Biochemist: A tyrosine stands out on a strand of our target, a DUF1093 domain-containing protein from Brochothrix.

The target sequence: MKYFLGVLILAVLLFGGYNWYMGQTNDYYVKITNEGKKVVTKADNETYTSYAYELNGYDEDGTKKVMAFNGNLERPLKLNHYLKVSEFKHKSGVKTYEEVQFKDIPDKAKAPLK

The starting 72-residue minibinder: SKKEKYKRILINYVKKVRAGELDVKAFMEAIFAIDLPSPELDALRAEMAATGDDSYLNYFINEILKLIEKAD

Structural biologist: That is target Tyr48, which meets binder helix 1, while helix 4 lies against target Asn72, Phe88 and Lys95. Every structure and binding outcome here is computed, not measured.

Biochemist: In the binder, Ile11 rests on target Glu46, Thr47 and Tyr48, Asn62 hydrogen-bonds to Asn72, and Ile68 grazes Thr41. Does I11G/N62Y/I68H compromise binding?

Structural biologist: Yes, severely, by prediction. No reliable pose emerges. Stripping side-chain packing from helix 1 may contribute, but the edits are confounded.

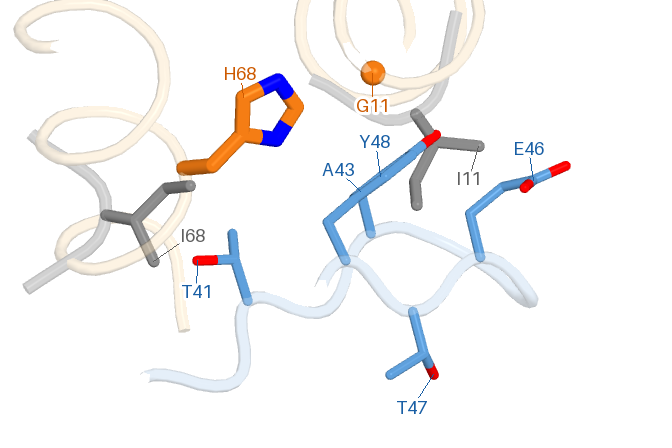
I11G and I68H near target Thr41, Glu46 and Tyr48, with old side chains gray, new ones orange and target residues blue. These views use one predicted model apiece and draw its polar contacts as dashes; the text follows the consensus of the predictions, so the two can differ.

Biochemist: Binder Arg8 forms a salt bridge with target Asp44. Any penalty from R8K/I11V/N62D, which also revisits those Glu46 and Asn72 contacts?

Structural biologist: None; it's a predicted bonus, and becomes the baseline. Lys8 keeps the bridge, Asp62 keeps the hydrogen bond, and Val11 meets target Ala43 and Glu46. Valine may fit more neatly, though no edit earns sole credit.

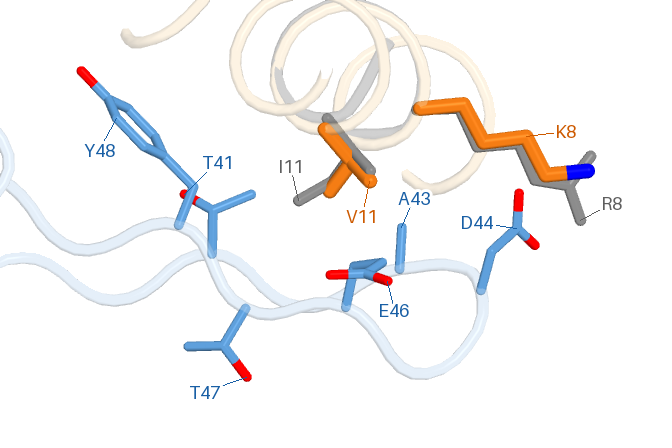
I11V and R8K beside target Ala43, Asp44 and Glu46.

Biochemist: Leu65, on helix 4, now only brushes target Thr41, Ser50, Asn70 and Asn72. Is L65F a gain or a loss?

Structural biologist: Seemingly a loss, as modelled. The ring reaches target Thr41 and Tyr48, but binder Lys7 and Leu10 lose their Thr41 packing, and Lys8 its salt bridge. Here it may displace helix 1.

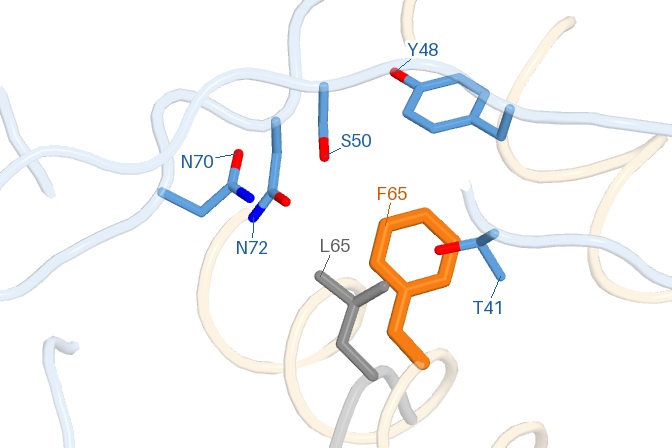
L65F among target Thr41, Tyr48 and Asn70.

Biochemist: Binder Val11 contacts target Ala43 and Glu46, loop residue Ile34 has no steady partner, and Ser55 skims target Lys95 and Thr96. Is V11I/I34P/S55P worse than the baseline?

Structural biologist: Yes, predicted binding is far worse, with no dependable pose. Proline restricts the backbone, so either one could distort the binder.

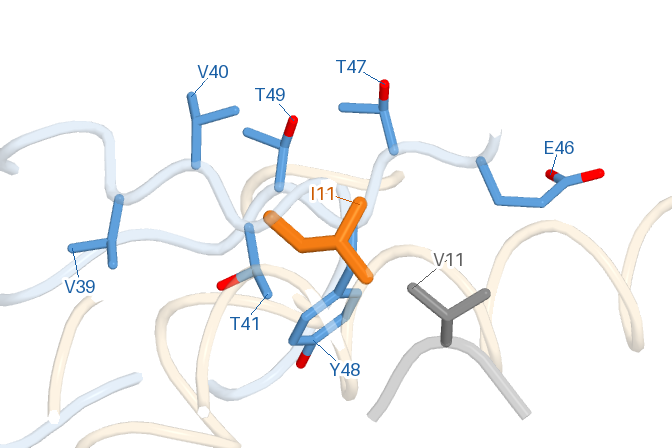
V11I laid onto the earlier pose, near target Thr41, Glu46 and Tyr48.

Biochemist: Ala50, on helix 3, sits against target Phe15. How does A50L alter the interaction?

Structural biologist: The computed interaction is about the same, so the baseline stays. Leucine keeps that contact and makes a backbone hydrogen bond to target Asn19; extra bulk apparently buys little.

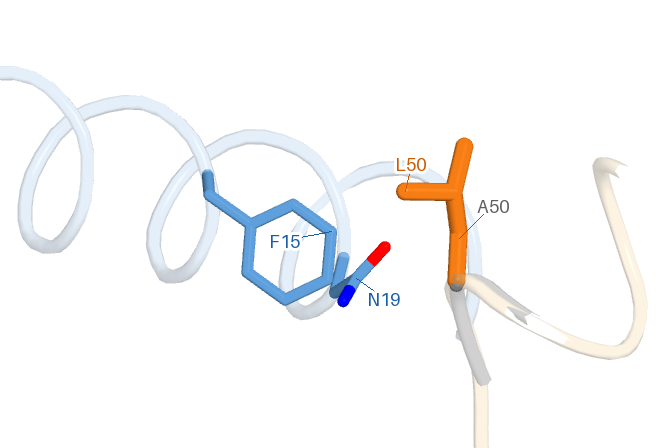
A50L beside target Phe15 and Asn19.

Biochemist: Val14, on helix 1, leans on target Tyr48. Is V14G affinity-enhancing, affinity-reducing or neutral?

Structural biologist: Affinity-enhancing by prediction, and carried forward. Glycine hardly reaches the ring, but binder Arg18 now hydrogen-bonds to it, and Lys15 takes over Arg18's salt bridge to target Glu46. Glycine usually costs helix stability; here the freed space may let its neighbors settle better.

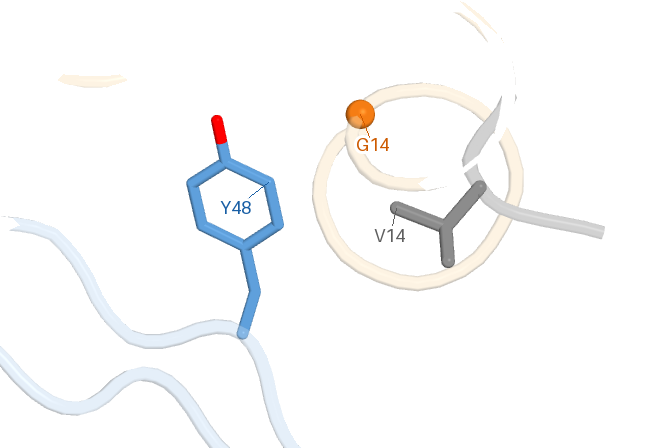
V14G beside target Tyr48, with the old binder laid onto the new pose.

Biochemist: Binder Ser55 only grazes target Lys95. Does S55P alone compromise binding?

Structural biologist: Yes, heavily, in the model. Pro55 has no steady contact, although binder Ile61 and Leu65 gain packing. The contacts don't explain this; proline may disturb helix 4.

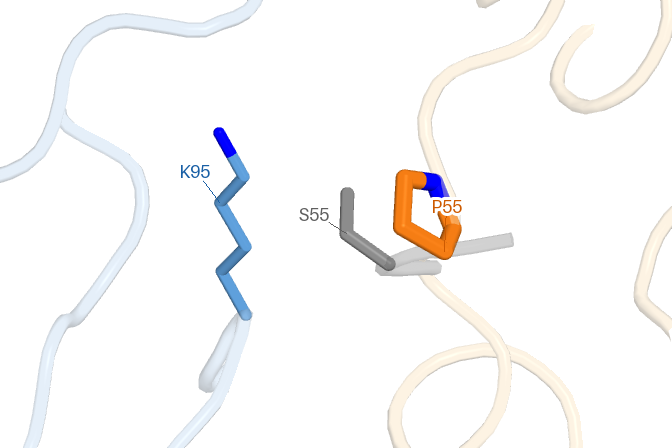
S55P near target Lys95.

Biochemist: Binder Tyr59 lies against target Phe88 and Lys91, while Gly14 and Leu65 make only glancing contacts. Any penalty from G14F/Y59Q/L65Y?

Structural biologist: Yes, a large predicted penalty, without a trustworthy pose. Lost aromatic packing at 59 or crowding by the new rings could be responsible.

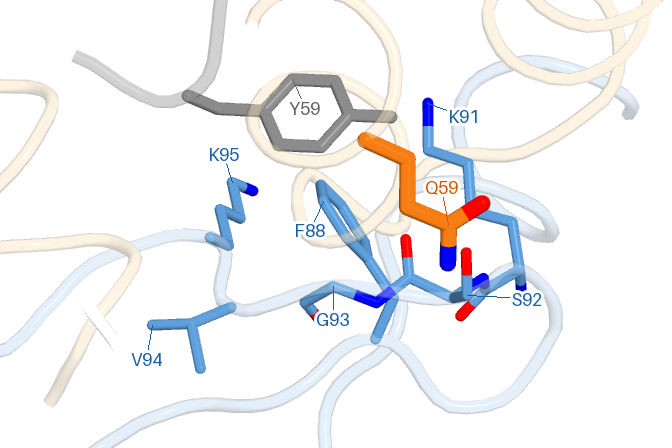
Y59Q laid onto the earlier pose, near target Phe88, Lys91 and Lys95.

Biochemist: Binder Val11 nestles among target Thr41, Ala43, Glu46 and Thr47. Is V11G a gain or a loss?

Structural biologist: A large computed loss, and no convincing pose remains. This isolated edit suggests that helix 1 needs a side chain filling that patch.

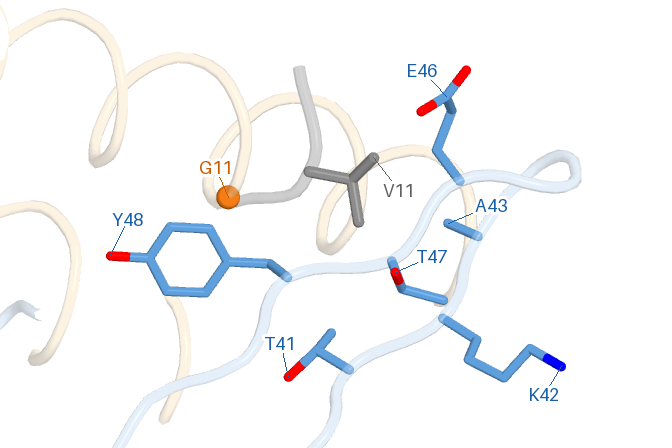
V11G laid onto the earlier pose, among target Thr41, Ala43, Glu46 and Thr47.

Biochemist: V11I/I31L/N58D changes that same valine, Ile31, which lacks steady contact, and Asn58, which touches target Asn72. Is this variant worse?

Structural biologist: Yes, it is expected to bind far worse. Ile11 reaches target Lys42 and Tyr48, Leu31 stays uninvolved, and Asp58 keeps its partner. Binder Leu10 loses its packing, perhaps through crowding, though the new charge could also hurt.

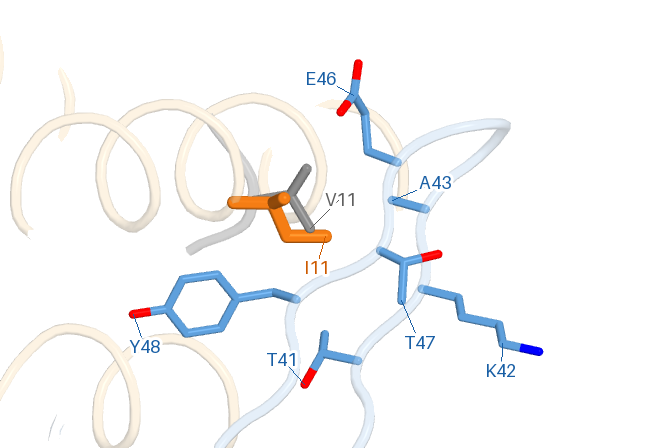
V11I among target Thr41, Lys42, Glu46 and Tyr48.

Biochemist: Binder Gly14 skims target Tyr48, Ala50's backbone bonds to target Asn19, and Thr51 brushes target Asn19 and Lys91. How does G14F/A50T/T51Y alter the interaction?

Structural biologist: The modelled interaction is diminished. Phe14 contacts target Tyr48 and Glu74, both helix 3 replacements meet target Tyr18, and Tyr51 hydrogen-bonds to Lys91. However, the polar contacts gained with Gly14 disappear, which may outweigh these additions.

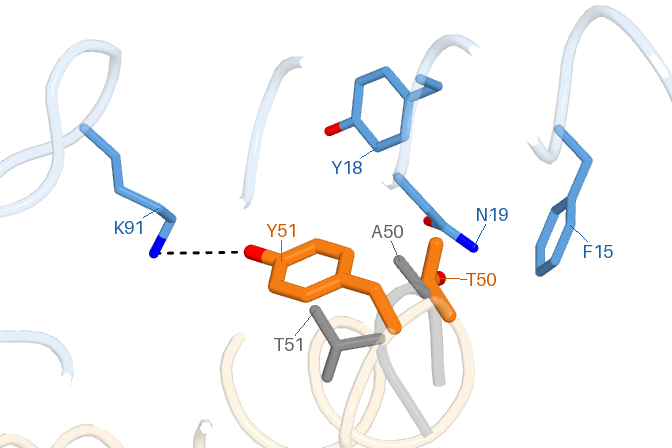
T51Y and A50T near target Phe15, Tyr18, Asn19 and Lys91.

Biochemist: Binder Leu10 covers target Thr41 and Tyr48, Arg18 hydrogen-bonds to target Tyr48 and the Thr49 and Asn72 backbones, and Ser55 grazes Lys95. How would you classify L10A/R18Y/S55D?

Structural biologist: Strongly affinity-reducing, by prediction. Ala10 and Asp55 scarcely touch the target, and Tyr18 has no steady partner. Helix 1 probably suffers from losing both nonpolar packing and arginine's hydrogen bonds.

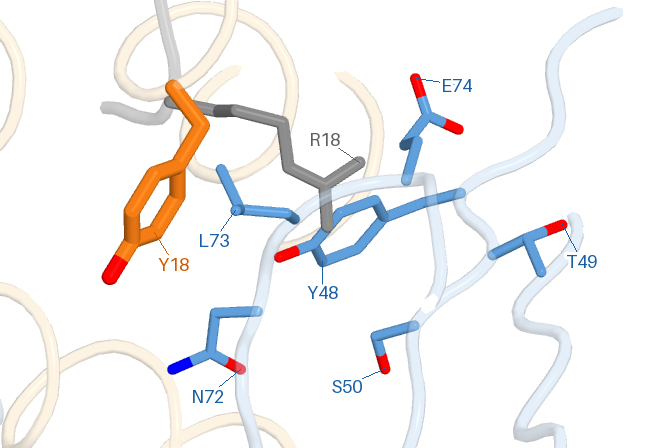
R18Y near target Tyr48, Asn72, Leu73 and Glu74.

Biochemist: Binder Tyr56 rests on target Phe88 and Lys95. Does V11W/S55D/Y56V, also replacing the nestled valine and the glancing serine, compromise binding?

Structural biologist: Yes, greatly, as computed, and the pose shifts. Trp11 meets target Thr41, Ala43 and Tyr48, Asp55 engages target Thr96, and Val56 loses Phe88. Tryptophan may be too large, or valine too short.

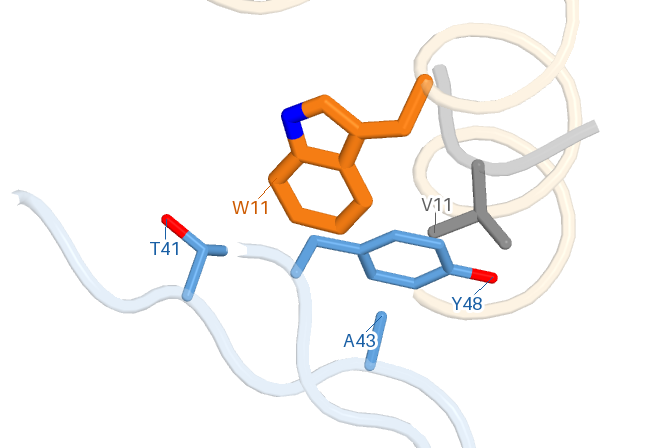
V11W near target Thr41, Ala43 and Tyr48, with the old binder laid onto the new pose.

Biochemist: Binder Leu10, Tyr56 and Asn58 touch target Tyr48, Phe88 and Asn72 respectively. Any penalty from L10Y/Y56E/N58L?

Structural biologist: Yes, a steep predicted one. Those contacts survive, Tyr10 hydrogen-bonds to target Ser50, and Leu58 reaches target Tyr97, so contacts explain little. Glutamate may be a poor neighbor for nonpolar Phe88.

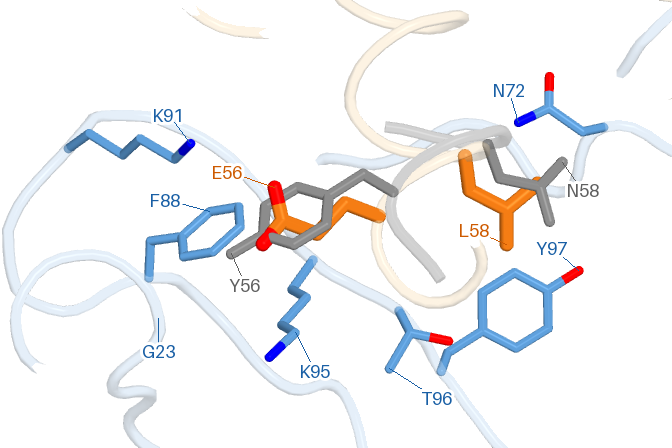
Y56E and N58L near target Asn72, Phe88, Lys95 and Tyr97.

Biochemist: Binder Asp23 and Glu63, on helices 2 and 4, lack steady partners, and Leu65 brushes target Thr41, Ser50 and Asn70. Is D23Q/E63Q/L65F a gain or a loss?

Structural biologist: A predicted gain, and the new baseline. Phe65 and binder Tyr13 both settle against target Tyr48, while the glutamines make little or no contact. L65F alone hurt earlier, so perhaps Gly14 now leaves room, or removing two negative charges helps.

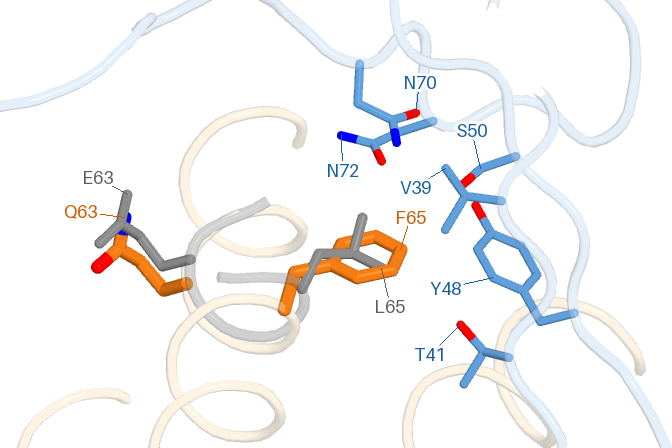
L65F and E63Q with target Thr41, Tyr48, Asn70 and Asn72.

Biochemist: Binder Lys7 contacts target Thr41, Tyr13 contacts Tyr48, and Tyr59 spans target Phe88, Lys91 and Lys95. Is K7D/Y13I/Y59W worse than the baseline?

Structural biologist: Yes, far worse in predicted binding. Asp7 keeps its partner and Trp59 extends to target Ser92, Gly93 and Val94, but Ile13 loses Tyr48. That loss, the charge reversal or tryptophan's bulk could each matter.

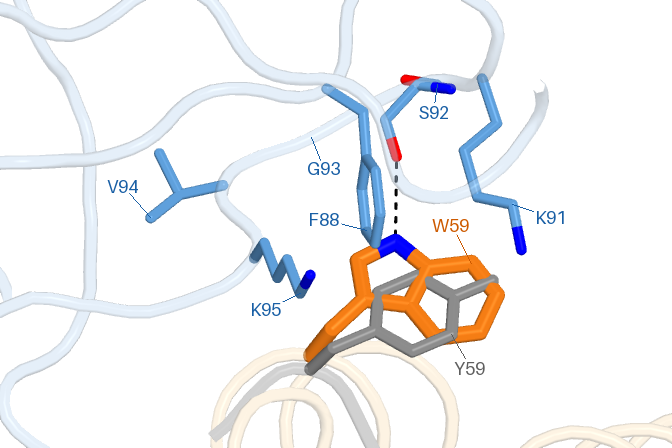
Y59W among target Phe88, Lys91, Ser92 and Lys95.

Biochemist: Glu4, on helix 1, touches target Ala43 and sits near the like-charged Asp44. How does E4Y alter the interaction?

Structural biologist: It is sharply diminished in the model. Tyrosine lies against Asp44 and hydrogen-bonds to it, which looks favorable, so the contacts leave this unexplained.

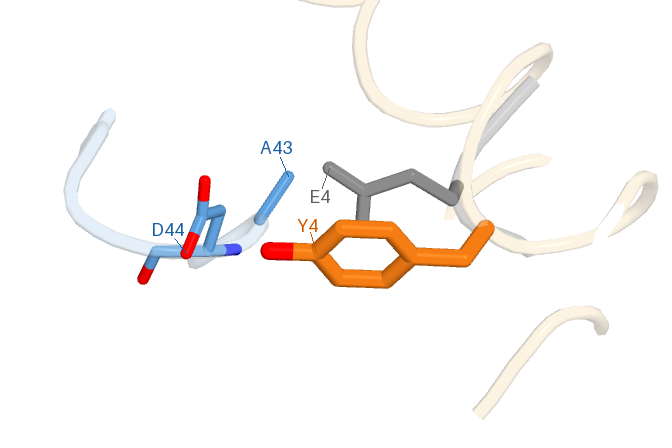
E4Y near target Ala43 and Asp44, with the old binder laid onto the new pose.

Biochemist: Which design is best overall?

Structural biologist: The one carrying R8K/I11V/V14G/D23Q/N62D/E63Q/L65F, predicted to bind far better than the start, with a confidently modelled interface.

Its sequence: SKKEKYKKILVNYGKKVRAGELQVKAFMEAIFAIDLPSPELDALRAEMAATGDDSYLNYFIDQIFKLIEKAD

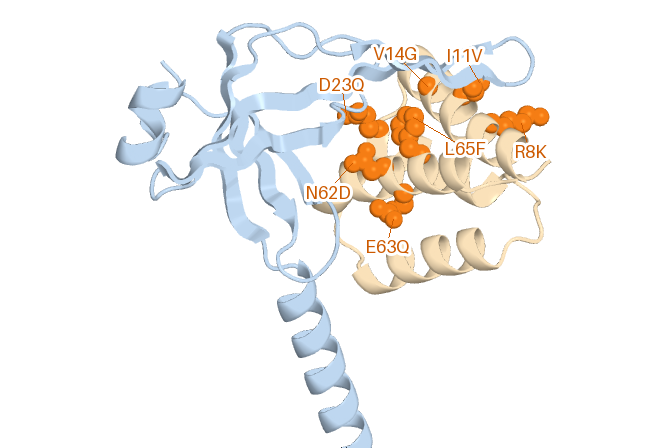
The final complex, target pale blue and binder pale orange, with side chains that differ from the start as orange spheres.

Biochemist: So what does this target want from a binder?

Structural biologist: On helix 1, the predictions favor a compact nonpolar side chain at 11 and glycine at 14. Binder Leu10, Tyr13 and Phe65 surround target Tyr48, though Phe65 is favored only in company with other edits. Binder Lys8, Lys15 and Arg18 supply positive charges for target Asp44, Glu46 and Glu74.

On helix 4, the favored design keeps tyrosines at 56 and 59 against target Phe88 and Lys95, and small polar residues at 58 and 62 for target Asn72, although the evidence there comes from combined edits.

The clearest things to avoid are glycine at 11, proline at 55 and tyrosine at 4, each a large predicted loss alone. Bulk at 11 or 14 is also suspect, and extra contacts alone do not promise better predicted binding.